# Exploring a nanobody interface with an SMI1/KNR4 family protein

The target is an SMI1/KNR4 family protein from Bacillales, possibly a single domain of it. The site combines a largely hydrophobic helix near the end of the chain with neighbouring loops.

Target sequence: MIDVQKLSTYELYSPVDENEIKKVEEELGLILPKVYKHLMQHMNGFVTENGVVIFGVDIINERNTTYEVREYAKGYVAVGSNGGGKILLMAANENATELIQVDPGVMDPAYATLVSGNFVQWINGGAIDVEVLEGLASRR

Starting nanobody: QVQLQESGGGLVQAGGSLRLSCAASGNLGNPPLFGWYRQAPGKEREFVAGINGVGTVYADSVKGRFTISRDNAKNTVYLQMNSLKPEDTAVYYCAALTKNTGKLYWGQGTQVTVSS

Co-folded model of the target and the binder:
């Protein structure tokens, strides 16, 4: 379902094999969503032209440790950043497709806002965070 | 250096259509994130639609009625506005956010007035 041809403006990283993904998942100690793992088999994270970052397997453990996700956002895994100061989370289970965002100063999913109900569709659609665009309205 | 110039505004009856254009001049580099915003009298400026190299997003209030598009050869972004309502009356602004620097450019705006 990832359409790599549509993603020509993303800064893409080389795909990761299944064994490396499994190793990182074990080290992380959280269940990664199937859609995230499937993405890594096509590209090991990416950066969009508008500053959205999806973490590759090589940094996801460090990012989750740094943001203290295991303590403050139990049941979630941080998968990226929105380019506007917020952290992108998914539920830490195989069937998760929903992407939410939180302020790293709070890191509480109860205060999260929805980014997309479908991670893959969001990526294929430009990985655009509407909240970031709304925030630009007041800038000079 | 960079200038954005909107055009295509005007007076239209409710239910009608207008197409706004935003011509970009100067060096924006690779395709930036473009957006349309609007400001009604006495209100804060609000997001309408956005477009990057891959896809588009819309404010809930305009989904299904407005379409943002771009012509890279002309360095121009468009907003097709269909099924217009009096509450769409506003000054419409084009914006561009450059990659890497995060610098934000605004046009001067074009007036859209939708009469009942």
């Amino acid at each position: 379902m990832i359409d790599v041809q549509k993603l020509s403006t993303y800064e893409l990283y080389s795909p990761v094999d299944e064994n490396e993904i499994k190793k990182v998942e074990e080290e992380l100690g959280l269940i990664l969503p199937k859609v995230y793992k499937h993405l890594m088999q096509h590209m090991n994270g990416f950066v969009t032209e508008n500053g959205v970052v999806i973490f590759g397997v090589d940094i996801i453990n460090e990012r989750n440790t740094t943001y203290e996700v295991r303590e403050y956002a139990k049941g979630y895994v941080a998968v990226g950043s929105n380019g506007g100061g917020k952290i992108l989370l998914m539920a830490a289970n195989e069937n998760a497709t929903e992407l939410i965002q939180v302020d790293p100063g709070v890191m509480d999913p109860a205060y999260a806002t929805l980014v997309s109900g479908n991670f893959v569709q969001w990526i294929n659609g430009g990985a655009i965070d509407v909240e970031v665009l709304e925030g630009l309205a007041s800038r000079r | 250096q960079v200038q954005l110039q909107e055009s295509g505004g005007g007076l239209v009856q409710a239910g009608g259509s207008l197409r706004l254009s935003c011509a970009a001049s100067g060096n924006l580099g690779n395709p930036p994130l473009f957006g349309w915003y609007r400001q009604a009298p006495g209100k804060e400026r609000e997001f309408v639609a956005g477009i990057n190299g891959v896809g588009t997003v819309y404010a809930d209030s305009v989904k299904g009625r407005f379409t943002i598009s771009r012509d890279n050869a002309k360095n121009t972004v468009y907003l097709q506005m269909n099924s217009l309502k009096p509450e769409d009356t506003a000054v419409y602004y084009c914006a561009a956010l450059t990659k890497n620097t995060g610098k934000l450019y605004w046009g001067q705006g074009t007036q859209v007035t939708v009469s009942s």

Numbering is sequential along each chain and follows no antibody scheme. The nanobody's framework meets target Val130, Leu133 and Ala137, while its binding loops, the CDRs, reach target Glu49, Asn50 and Ile128. All structures and outcomes here are predictions, with no binding experiments behind them.

## 1. Lys99→Val

Problem: In CDR3, Lys99 rests against target Glu49. What happens with a short, branched valine?

Solution: Predicted affinity decreases. Val99 touches target Glu49 and Asn50, but CDR2's Val54 loses target Leu7. Removing a positive charge beside an acidic residue may be the cost.

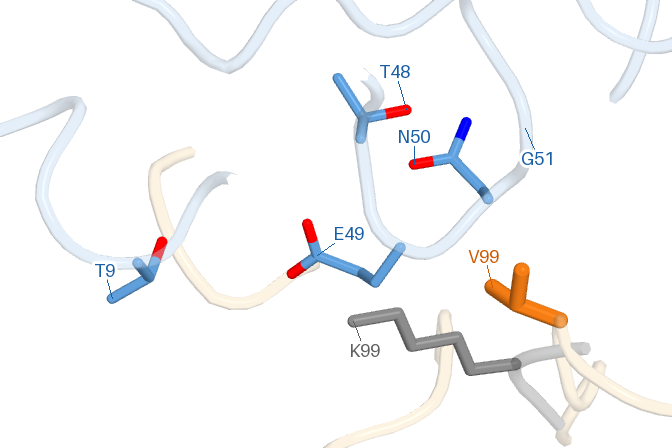
Lys99→Val near target Glu49 and Asn50, with the old side chain gray, the new one orange and target residues blue. Throughout, dashed lines are the polar contacts of just the one model drawn; only those that persist from model to model count as bonds in the text.

## 2. Pro31→Ser and Gly55→Ala

Problem: CDR1's Pro31 grazes target Glu49, and CDR2's Gly55 skims target Gly125, Gly126 and Ile128. How do serine and alanine fare?

Solution: The variant is far less likely to bind, by the model, and has no reliable placement. Proline's rigidity or glycine's backbone freedom may matter, but their effects cannot be separated here.

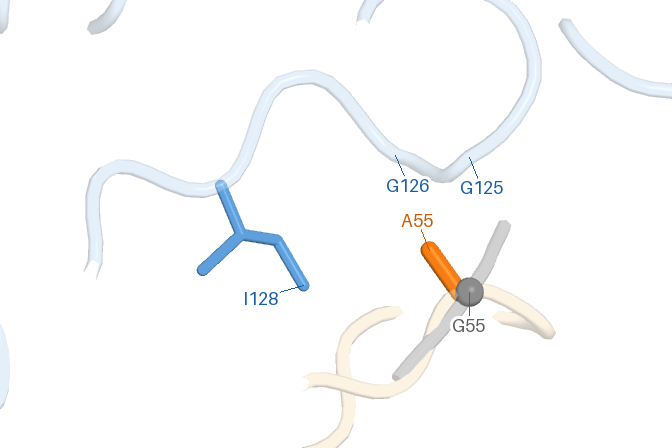
Gly55→Ala, laid onto the baseline pose, beside target Gly125, Gly126 and Ile128.

## 3. Gly102→Trp and Leu104→Tyr

Problem: In CDR3, Gly102 brushes target Arg139, while Leu104 lies against target Leu136 and Arg139. What do two aromatic replacements do?

Solution: The pair comes out behind in the prediction. Tyr104 keeps leucine's partners, and Trp102 only grazes target Asn50, Gly51 and Gly83. Binder Trp106 loses its hydrogen bond to the target Arg139 backbone, and binder Asn52 loses target Glu49, suggesting that the bulk unsettles existing contacts.

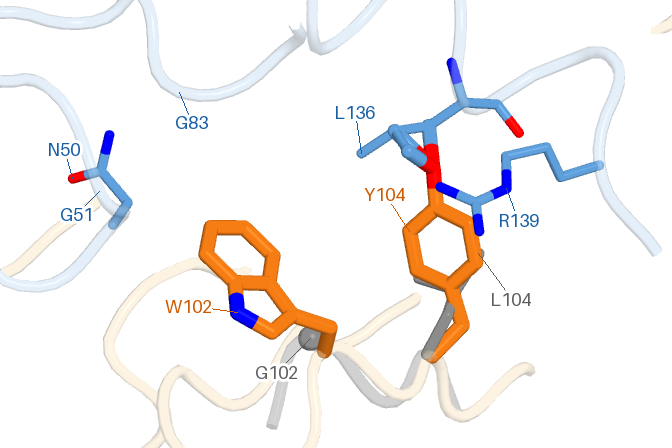
Gly102→Trp and Leu104→Tyr with target Asn50, Gly83, Leu136 and Arg139.

## 4. Gly55→Tyr and Lys99→Val

Problem: Binder Gly55 skims the target loop around Gly126, and binder Lys99 contacts target Glu49. What follows when tyrosine at 55 accompanies valine at 99?

Solution: Predicted affinity decreases sharply, and the pose becomes uncertain. Val99 alone is less damaging, which implicates Tyr55, perhaps because its ring crowds the target loop.

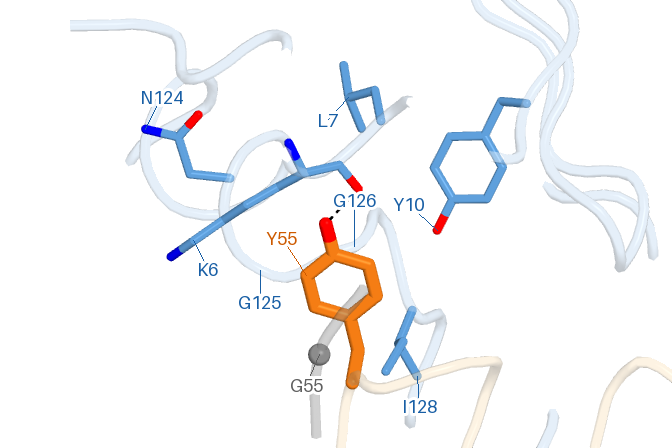
Gly55→Tyr among target Lys6, Tyr10, Gly125, Gly126 and Ile128.

## 5. Lys99→Tyr

Problem: Binder Lys99 lies against target Glu49. How does a large, neutral tyrosine compare?

Solution: This variant is a poorer predicted binder, although Tyr99 contacts target Glu49, Asn50 and Gly51. Both neutral replacements touch more residues yet fall behind, consistent with a role for lysine's charge.

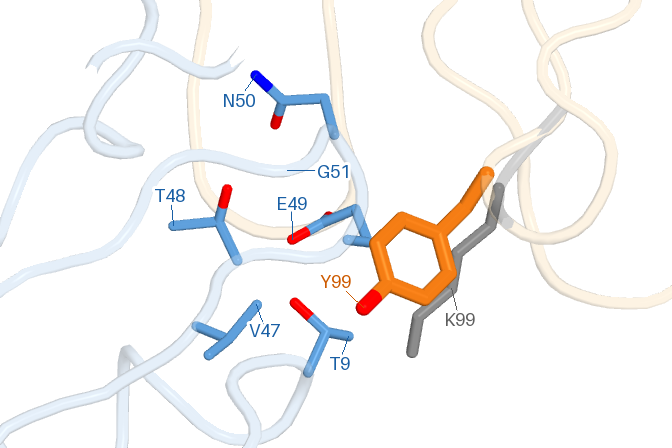
Lys99→Tyr beside target Glu49, Asn50 and Gly51.

## 6. Thr56→Pro

Problem: CDR2's Thr56 makes only light contact with target Gly125 and Ile128. What does proline change?

Solution: The nanobody is predicted to bind much more weakly. Pro56 grazes only target Gly125, and binder Val54 loses target Leu7. These small shifts hardly explain the drop; proline's constrained backbone may distort CDR2.

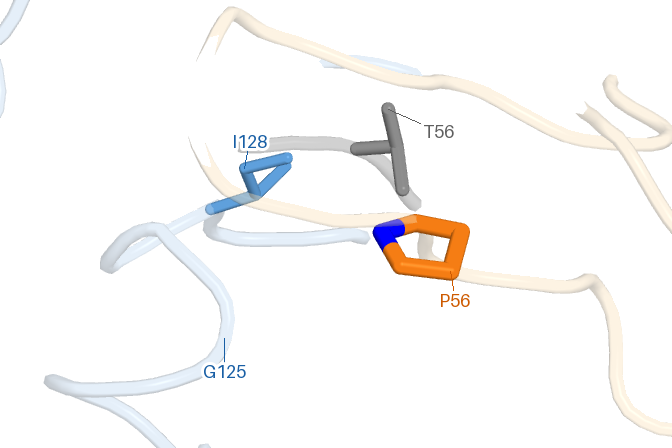
Thr56→Pro near target Gly125 and Ile128.

## 7. Leu33→Phe and Thr56→Trp

Problem: CDR1's Leu33 sits against target Asn50 and Leu133, while binder Thr56 brushes target Gly125 and Ile128. What if both become aromatic?

Solution: The variant comes out far behind in the prediction, without a dependable pose. Crowding is plausible, but either ring could be responsible.

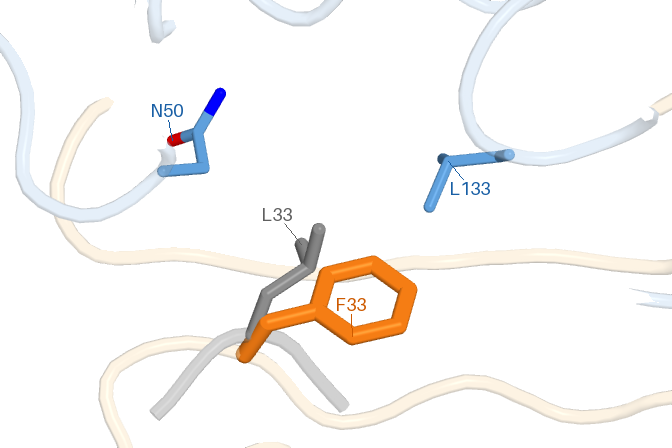
Leu33→Phe, laid onto the baseline pose, with target Asn50 and Leu133.

## 8. Val57→Thr

Problem: CDR2's Val57 nestles against target Ile128 and Val130. Does swapping one methyl group for a hydroxyl matter?

Solution: The variant is predicted to bind more weakly. Thr57 keeps both partners, so the likely penalty is a polar group facing a hydrophobic patch. The starting design remains the baseline.

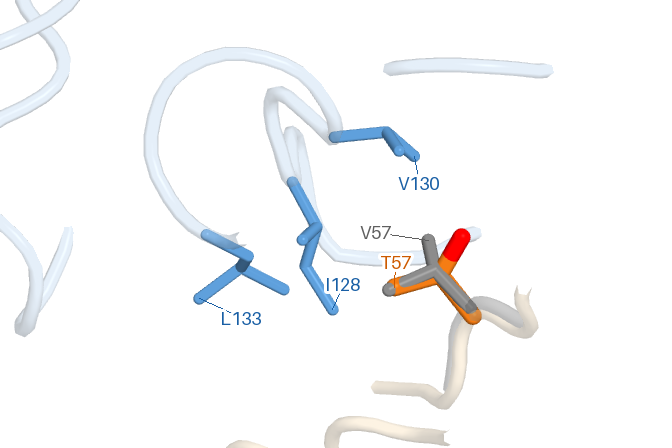
Val57→Thr beside target Ile128, Val130 and Leu133.

## 9. Gly53→Lys

Problem: CDR2's Gly53 hydrogen-bonds through its backbone to target Glu49. What does a long, positive side chain do here?

Solution: Predicted affinity increases, and this variant becomes the baseline. Lys53 lies against target Thr9 and Glu49 and forms a salt bridge with the latter, the probable source of the gain. Binder Pro32 also gains contact with target Glu49, while binder Asn52 and Lys99 lose it and binder Val54 loses target Leu7.

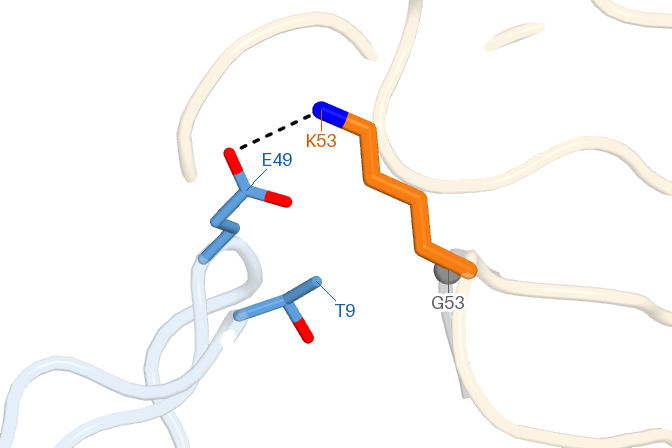
Gly53→Lys with target Thr9 and Glu49.

## 10. Lys53→Arg

Problem: Binder Lys53 now touches target Thr9 and pairs with target Glu49. How does arginine compare?

Solution: Predicted affinity is about the same. Arg53 keeps both contacts and the salt bridge, suggesting that charge and reach matter more than exact shape. The baseline retains lysine.

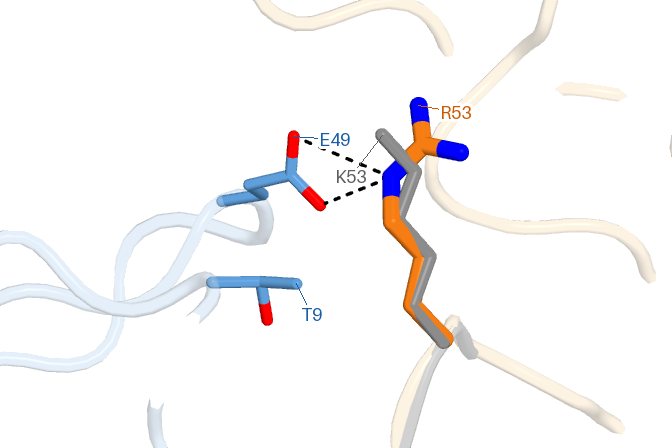
Lys53→Arg with target Thr9 and Glu49.

## 11. Leu33→Ile and Leu97→Ile

Problem: Binder Leu33 contacts target Leu133, whereas CDR3's Leu97 has no steady target partner. What happens when both become isoleucine?

Solution: The result is a much poorer predicted binder, with no trustworthy placement. Branching nearer the backbone may disturb the interface or the nanobody's own packing, though neither mutation is tested alone.

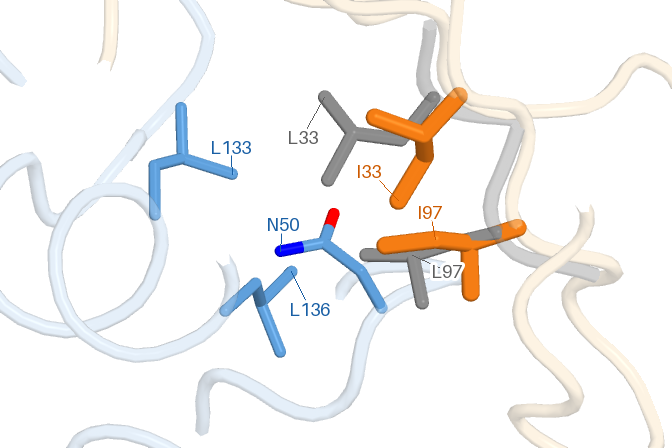
Leu33→Ile and Leu97→Ile, laid onto the baseline pose, near target Asn50, Leu133 and Leu136.

## 12. Thr101→Trp

Problem: CDR3's Thr101 lightly touches target Asn50 and Arg139. What difference does tryptophan make?

Solution: The prediction is roughly level, so the baseline stands. Trp101 hydrogen-bonds to the backbones of target Asn50 and Gly83 and rests on target Gly83 and Val132, while binder Val54 loses target Tyr10. Gains and losses may cancel.

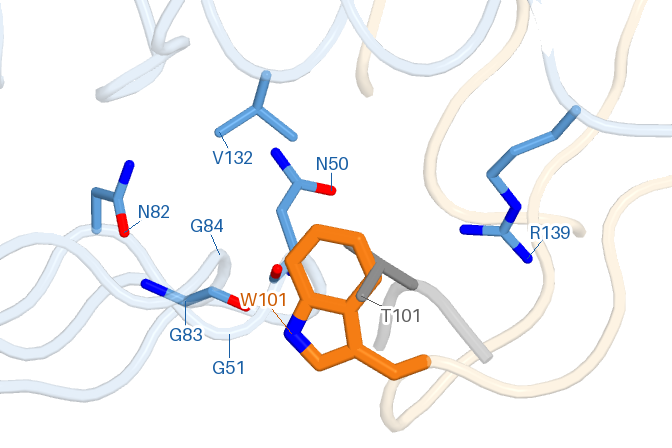
Thr101→Trp among target Asn50, Gly83, Val132 and Arg139.

## 13. Gly55→Pro and Val57→Trp

Problem: Binder Gly55 skims the target loop around Gly126, and binder Val57 meets target Ile128 and Val130. How does CDR2 respond to proline and tryptophan?

Solution: Binding is far less likely, by the model, and no convincing pose emerges. Either mutation could be responsible, although every variant replacing Gly55 loses its pose, hinting that this loop needs glycine's small size or flexibility.

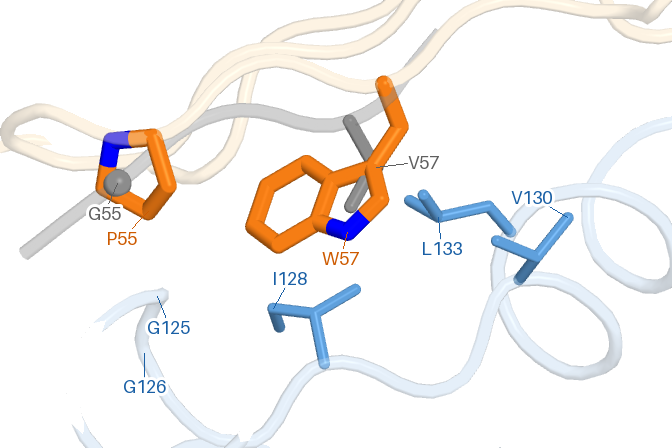
Gly55→Pro and Val57→Trp near target Gly126, Ile128 and Val130.

## 14. Thr56→Met

Problem: Binder Thr56 grazes target Gly125 and Ile128. What does a flexible methionine do?

Solution: Predicted affinity is essentially unchanged, and the baseline keeps threonine. Met56 makes the same faint contacts, supporting the idea that proline's earlier penalty arises in the backbone.

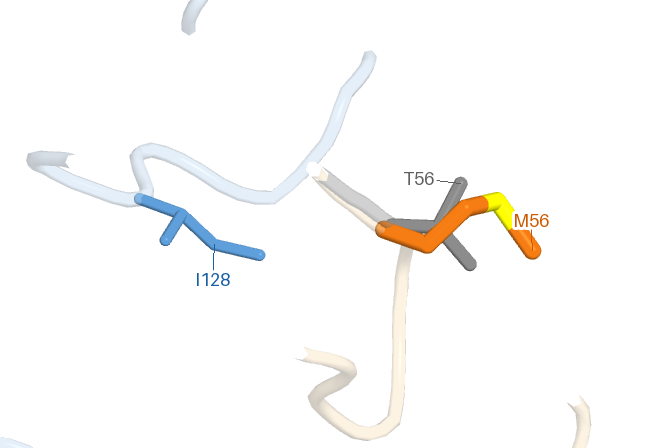
Thr56→Met beside target Ile128.

## 15. Thr101→Asn and Gly102→Asp

Problem: Binder Thr101 brushes target Asn50, and both it and binder Gly102 graze target Arg139. What comes of an amide at 101 and an acid at 102?

Solution: The pair comes out ahead in the prediction and becomes the baseline. Asn101 hydrogen-bonds to the backbones of target Asn50 and Gly83 and to the Asn50 side chain; Asp102 has no steady target partner. Binder Thr98 gains a backbone hydrogen bond to target Asn50, which binder Pro32 now also contacts, and binder Lys99 regains target Glu49. Binder Tyr37 and Val54 lose target Leu136 and Tyr10, respectively.

Since Trp101 bonds to the same backbones without benefit, the fuller network around target Asn50 may explain the gain, but neither mutation can be credited alone.

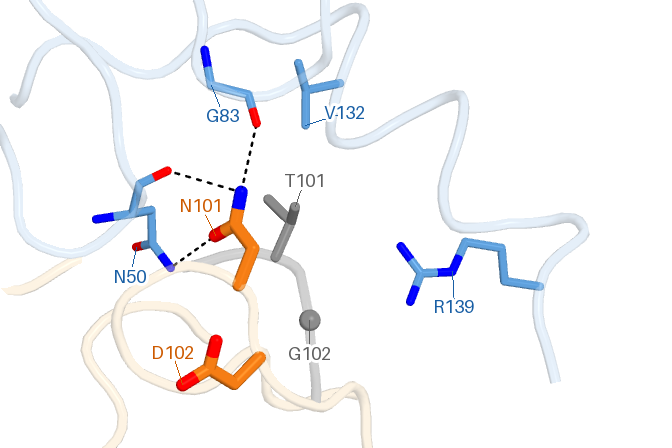
Thr101→Asn and Gly102→Asp with target Asn50, Gly83, Val132 and Arg139.

## What this target wants

The best design carries Gly53→Lys, Thr101→Asn and Gly102→Asp. It is predicted to bind far more tightly than the start, through a confidently modelled interface.

Final sequence: QVQLQESGGGLVQAGGSLRLSCAASGNLGNPPLFGWYRQAPGKEREFVAGINKVGTVYADSVKGRFTISRDNAKNTVYLQMNSLKPEDTAVYYCAALTKNNDKLYWGQGTQVTVSS

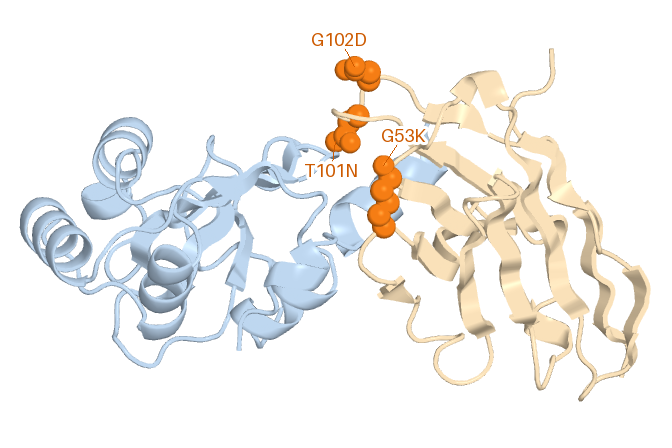
The final complex, with the target pale blue, the binder pale orange and side chains that differ from the start as orange spheres.

The predictions favor a hydrophobic centre, with binder Leu33, Phe47, Val57 and Leu104 covering target Ile128, Val130, Leu133 and Leu136. Framework Tyr37, Arg45 and Trp106 hydrogen-bond to the target backbone, though they, like Phe47, are never varied.

Around target Glu49 and Asn50, the predictions favor charge and hydrogen bonding: lysine or arginine at binder position 53, lysine at 99, and Asn101 together with Asp102.

In the binder, they disfavor proline at 56, polar threonine at 57 and paired aromatics at 102 and 104. Keeping Gly55 and Leu33 also looks prudent, although that evidence comes only from double mutations.